# Antibody Fv variants against a TfoX/Sxy family protein

The target is a TfoX/Sxy family protein from Acidimicrobiia.

Target sequence: MGEKGARTTGDAAAAAEHLVDALQSLGAVRSKKMFGGFGIFCDDVMFGLVDSAGAGFFRAADEQIADLEAKGSVGHGRMPYWSISQSELGDEDALMARASVALETARAAKKK

Starting Fv, numbered sequentially along each chain: VH: QVQLVQSGAEVKKPGASVKVSCKASGYTFTDALINWMRQAPGQGLEWMGWIFPNDNLTTYADKFQGRVTFTLDTSISTAYMELSRLRSDDTAVYYCARQDVEDDKLALDKWGQGTLVTVSS VL: DVVMTQSPLSLPVTLGQPASISCRSSQSVQDSGGYNLLHWYLQKPGQSPQLLIYLASNRAWGVPDRFSGSGSGTDFTLKISRVEAEDVGVYYCMQQMYKPDTFGQGTKLEIK

Here is the predicted structure of the unmutated complex.
Amino acid sequence: MGEKGARTTGDAAAAAEHLVDALQSLGAVRSKKMFGGFGIFCDDVMFGLVDSAGAGFFRAADEQIADLEAKGSVGHGRMPYWSISQSELGDEDALMARASVALETARAAKKK
Amino acid sequence: QVQLVQSGAEVKKPGASVKVSCKASGYTFTDALINWMRQAPGQGLEWMGWIFPNDNLTTYADKFQGRVTFTLDTSISTAYMELSRLRSDDTAVYYCARQDVEDDKLALDKWGQGTLVTVSS
Amino acid sequence: DVVMTQSPLSLPVTLGQPASISCRSSQSVQDSGGYNLLHWYLQKPGQSPQLLIYLASNRAWGVPDRFSGSGSGTDFTLKISRVEAEDVGVYYCMQQMYKPDTFGQGTKLEIK
């Protein structure tokens, strides 16, 4: 249990790869091993996260939170990222809409 | 050799602001979070939040929201913590600490030496 | 906030004898991947804290094998098999599962 990388699972790697493949139309989307899972970037801007168990999350603006909670999304708990449901993962338009808002939010935060 | 070197002690009056610096060396500054903690005299540690130098993403403990601001100067690998509207109970040693995001352990593995901020009435 | 309760708060120990420090959290600090986001730090007199144990049971680099951590969920223990003079200081547990990150009150270890 003390080994480096023990928290990262094959499910996490597969989930990160899936998001990267699904989101290519946003731009140069890539993943990077981070936080015991994977960060999801467009260029140098992180807008998504896959945790060590393979659960995906997108960056959320404060004004989105009430709507996300109403739809059953849960917060990451430590970062302003909110969970992606299985139904969203299977709905290309919904996934892209969430991702686009997340990227815009993250870009605005970086420019601050 | 990872080092975090903080600015020197400060004496402030209630209502003022203080800005503590934390200069990082020995690693790529944008590869880790910088966390901020404080420790009142004779007391335990209190987490204030962190900043991710990669994209200025910040997280503040709710207790400090509205009074604390974390900023960066990446050209000199330096993080800053500014606390405004100081009160006497803000007297504490303030610490910065590194959290390596490319390591799955997520712990605060290097700490600065601390900066004493004294707020005297 | 997750409350971290350490016991005992003061721990006088005879040199060469074992020591044990308890840390309990008000909520489980285990993540969805089964990892306990619980760390132990030592603050020696006049120094800043230093990492001892991460993810409940892993020794940080350079930490002697007389230190060990165990536990899961809400109950955690730090043990020192044979206390040495250099072990004097205040020991803190810290949870990183829920915002805000919180520390225990500290356990002051002294040689009697």

All structures and binding effects are computed rather than measured, and may be mistaken.

Variant 1. Light N58F replaces a CDR-L2 residue with no steady target contact. The predicted grip neither tightens nor loosens, so the starting design remains the incumbent. The ring only grazes target M1 and E3, probably too lightly to matter. Elsewhere, heavy D104 gains contact with target A6, while heavy L33 and F52 lose their packing against target F35 and M34, respectively.

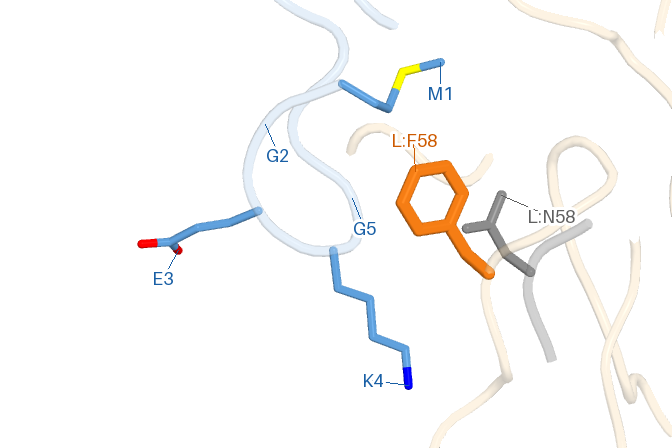
Light N58F near target M1 and E3, with the old side chain gray, the new one orange and target residues blue. Throughout, dashed lines are the polar contacts of just the one model drawn; only those that persist from model to model count as bonds in the text.

Variant 2. Light Y35T removes a CDR-L1 ring that brushes target R7 and S52. This variant is predicted to bind much like the incumbent, which stays. Threonine makes no steady contact, suggesting that the ring contributes little here.

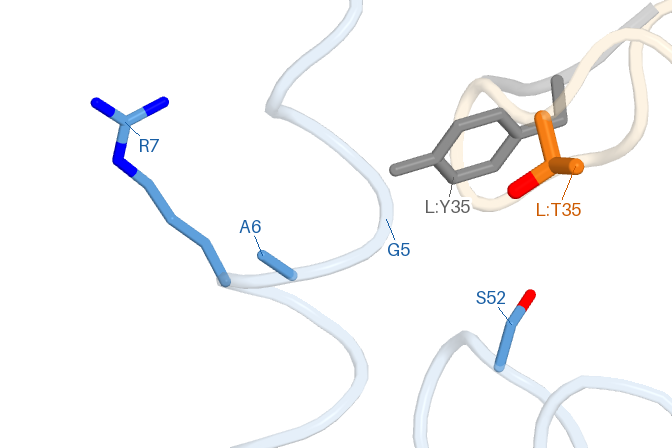
Light Y35T near target R7 and S52.

Variant 3. Heavy L33V/light S32I changes a CDR-H1 leucine lying against target F35 and a CDR-L1 serine hydrogen-bonded to target D51. The computed result is parity with the incumbent, and neither swap is kept. Valine still reaches target F35, while isoleucine trades the hydrogen bond for nonpolar contact with target A53, possibly an even exchange.

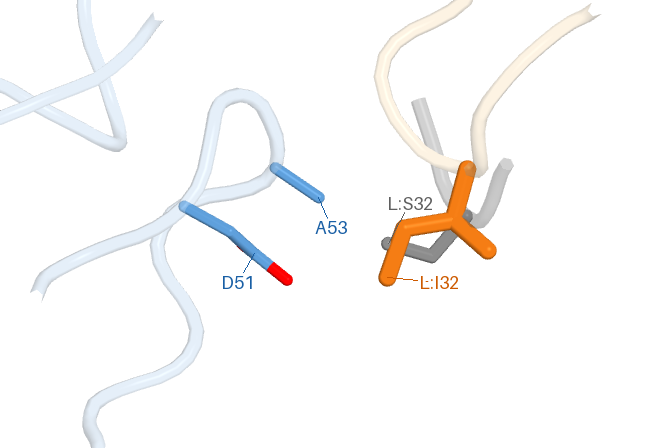
Light S32I beside target D51 and A53.

Variant 4. Heavy E102D/light Y54P shortens a CDR-H3 glutamate that rests against target K32 and forms a salt bridge with it, and replaces a framework tyrosine lacking steady target contact. With both in place, the target is predicted to be engaged worse than by the incumbent, which stands. No reliable pose emerges. Aspartate may fall short of the lysine, or proline may distort the framework; the two effects cannot be separated.

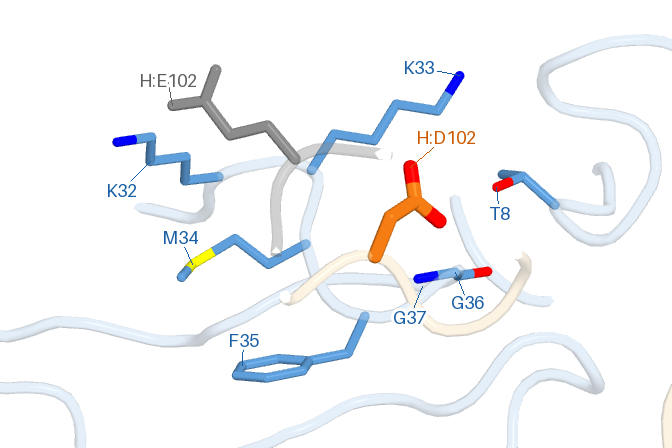
Heavy E102D, overlaid on the incumbent's pose, near target K32 and F35.

Variant 5. Light S32P again replaces the serine that hydrogen-bonds to target D51. The binder is expected to bind more tightly and becomes the incumbent. Proline only skims target D51, S52 and A53, so contacts do not explain the gain. Its ring may hold CDR-L1 in a favorable shape, a constraint that neither serine nor isoleucine supplies.

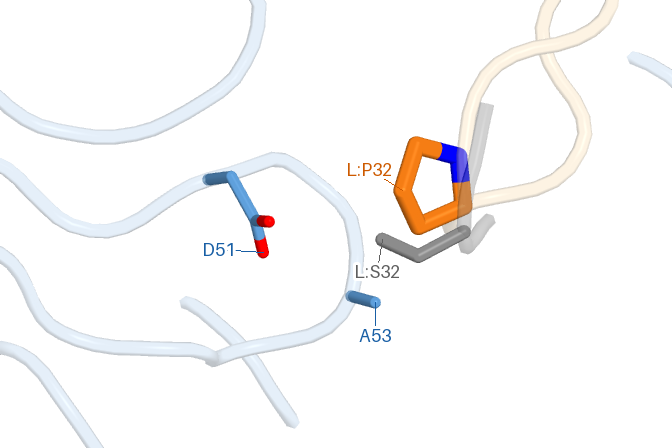
Light S32P beside target D51 and A53.

Variant 6. Heavy F52M/light G34D alters a CDR-H2 ring resting on target F35 and a CDR-L1 glycine with no steady target contact. Carrying both, the Fv is predicted to be a far weaker binder, and the pair is dropped. The complex cannot be modelled with confidence. Lost aromatic packing could be responsible, as could a charged side chain where the loop may need glycine's flexibility.

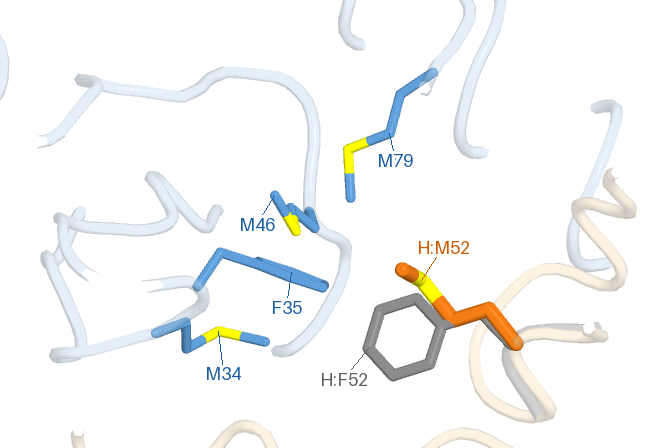
Heavy F52M among target M34, F35, M46 and M79.

Variant 7. Heavy N54Y/light Q96N changes a CDR-H2 asparagine in glancing contact with target F41, D44, M46 and K110, and a CDR-L3 glutamine whose backbone hydrogen-bonds to target R78. The modelled grip tightens, and both swaps join the incumbent. Tyrosine lies against target F41 and D44 and hydrogen-bonds to the latter's backbone, while light N96 keeps the existing backbone bond. The larger ring plausibly fills a loosely occupied patch, although neither swap is tested alone.

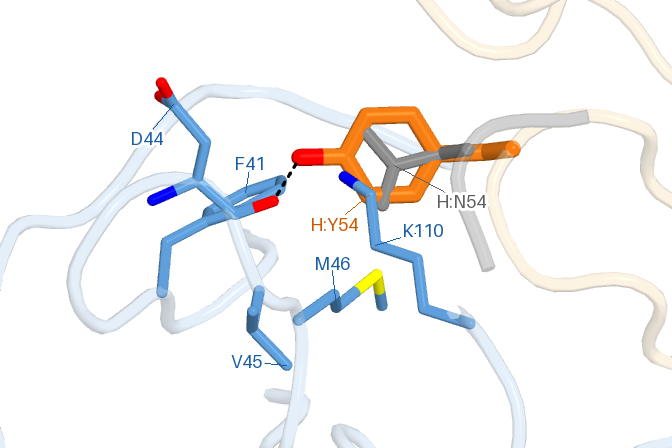
Heavy N54Y beside target F41, D44 and K110.

Variant 8. Light G33D adds a side chain to a CDR-L1 glycine whose backbone hydrogen-bonds to target S52. This variant is predicted to bind far more loosely and is discarded. With no dependable pose, the cause is uncertain, but aspartate may crowd the loop or repel nearby target D51.

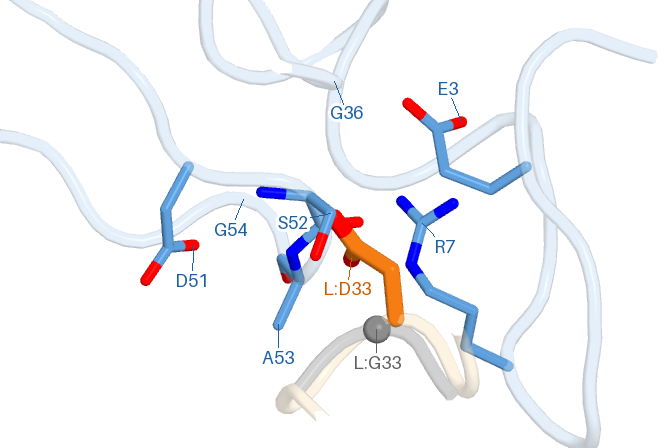
Light G33D, overlaid on the incumbent's pose, near target D51, S52 and A53.

Variant 9. Light M97E replaces a CDR-L3 methionine that grazes target R78. The computed result is a gain in binding, and the swap is carried forward. Glutamate also only grazes that arginine, while light P32 now settles against target D51. Longer-range attraction between the opposite charges may help, though no new salt bridge appears.

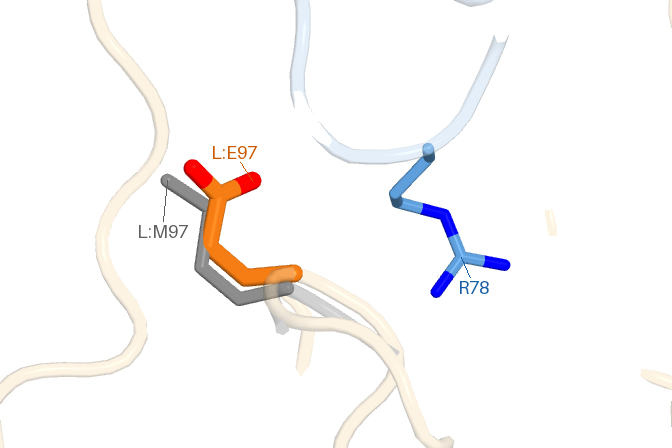
Light M97E near target R78.

Variant 10. Light Y35L/light Y98H replaces two tyrosines. The first now hydrogen-bonds to the backbone of target A6 and leans on target R7; the second, in CDR-L3, brushes target R78. The target is predicted to be engaged about as well as by the incumbent, which remains. Leucine loses both contacts and histidine stays marginal. As in variant 2, the light Y35 ring appears dispensable.

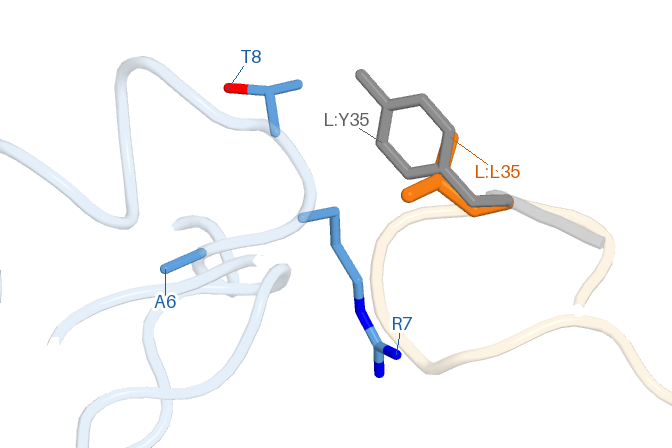
Light Y35L near target A6, R7 and T8.

Variant 11. Heavy L33I/light D31Q changes the leucine against target F35 and a CDR-L1 aspartate that forms a salt bridge with target R7 and a hydrogen bond with target S52. The binder is expected to bind far less tightly, so the incumbent stays. The contacts with target F35 and S52 survive, but the salt bridge disappears, the pose shifts and light P32 loses its packing against target D51. Since heavy position 33 accepts valine in variant 3, the lost charge is the likelier cause, though it is not isolated.

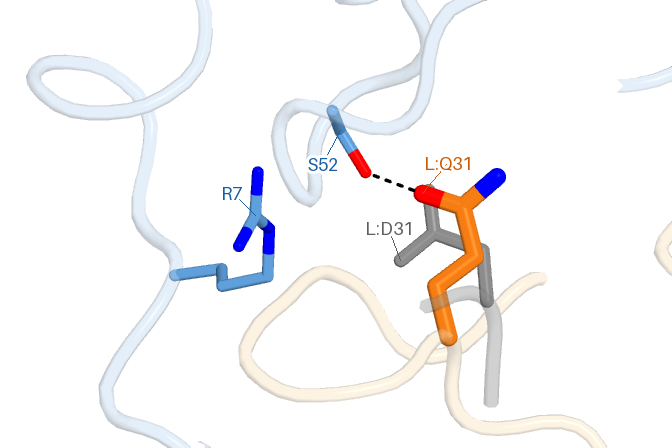
Light D31Q beside target R7 and S52.

Variant 12. Heavy F52I removes the ring now seated against target M34 and F35. Carrying this swap, the Fv is modelled as a much weaker binder and is set aside. Isoleucine contacts target M79 instead, while heavy Y54 gives up its packing and hydrogen bond with target D44 and meets target M34. Consistent with variant 6, the position seems to need an aromatic ring's shape as well as its hydrophobicity.

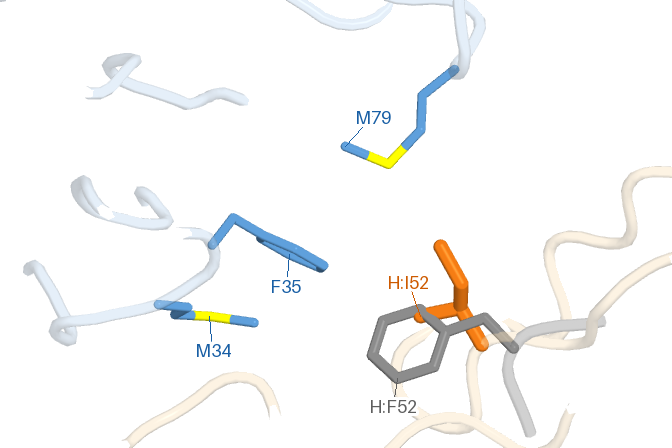
Heavy F52I among target M34, F35 and M79.

Variant 13. Heavy L106H replaces a CDR-H3 leucine that also touches target F35. The predicted grip is essentially unchanged, and the incumbent keeps leucine. Histidine maintains the contact, suggesting that a more polar side chain of similar bulk can serve here.

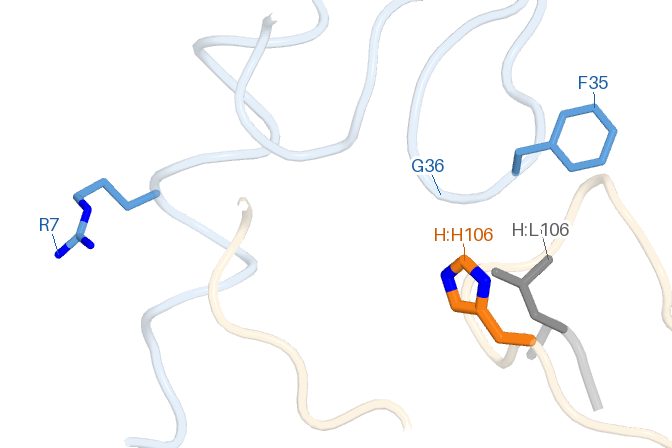
Heavy L106H near target R7, F35 and G36.

Variant 14. Heavy D55L replaces a CDR-H2 aspartate that forms a salt bridge with target R59 and lies against target K110. This variant is predicted to bind far more loosely and is not kept. Leucine meets target M46 instead, the pose shifts, and light P32 no longer rests on target D51. Nonpolar contact apparently cannot replace a charge pair that helps orient the Fv.

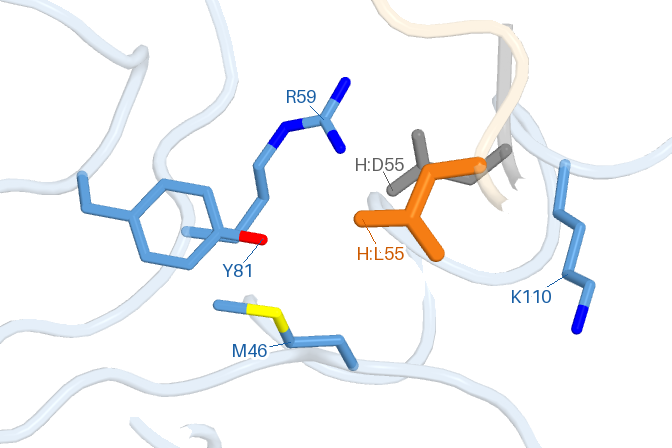
Heavy D55L among target M46, R59 and K110.

The best design overall carries heavy N54Y/light S32P/light Q96N/light M97E. It is predicted to bind far better than the start, with moderate confidence in the modelled interface.

Final Fv: VH: QVQLVQSGAEVKKPGASVKVSCKASGYTFTDALINWMRQAPGQGLEWMGWIFPYDNLTTYADKFQGRVTFTLDTSISTAYMELSRLRSDDTAVYYCARQDVEDDKLALDKWGQGTLVTVSS VL: DVVMTQSPLSLPVTLGQPASISCRSSQSVQDPGGYNLLHWYLQKPGQSPQLLIYLASNRAWGVPDRFSGSGSGTDFTLKISRVEAEDVGVYYCMQNEYKPDTFGQGTKLEIK

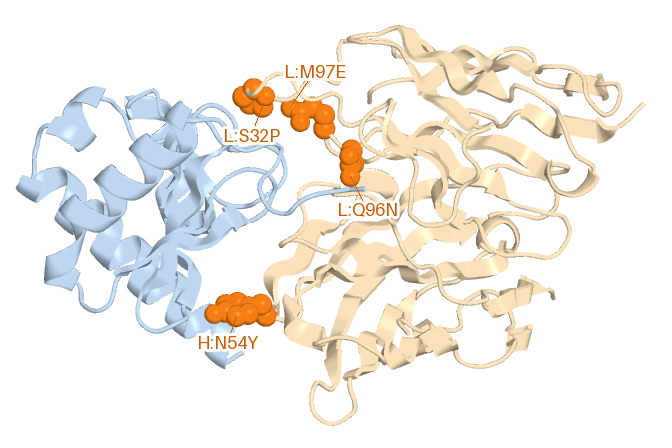
The final complex, with the target pale blue, the binder pale orange and side chains that differ from the start as orange spheres.

The predictions favor a hydrophobic center around target M34 and F35, covered by heavy L33, F52, V101 and L106. Heavy position 52 does best with phenylalanine, whereas heavy 106 tolerates histidine. Acidic side chains meet the surrounding positive charges: heavy D55 pairs with target R59, light D31 with target R7, heavy E102 with target K32, and the untested light D101 with target R78. Proline at light 32 and glutamate at light 97 are also favored, as is tyrosine at heavy 54 together with asparagine at light 96. The swaps at light 35, 58 and 98 make little predicted difference.

The predictions argue most directly against removing the ring at heavy 52, replacing the acid at heavy 55 with a nonpolar residue, or putting aspartate in place of light G33. Paired swaps also cast doubt on neutralizing light D31, shortening heavy E102, and introducing light G34D or light Y54P. Negative charge appears useful where it faces a target arginine or lysine, and costly in the glycine-rich stretch of CDR-L1 near target D51.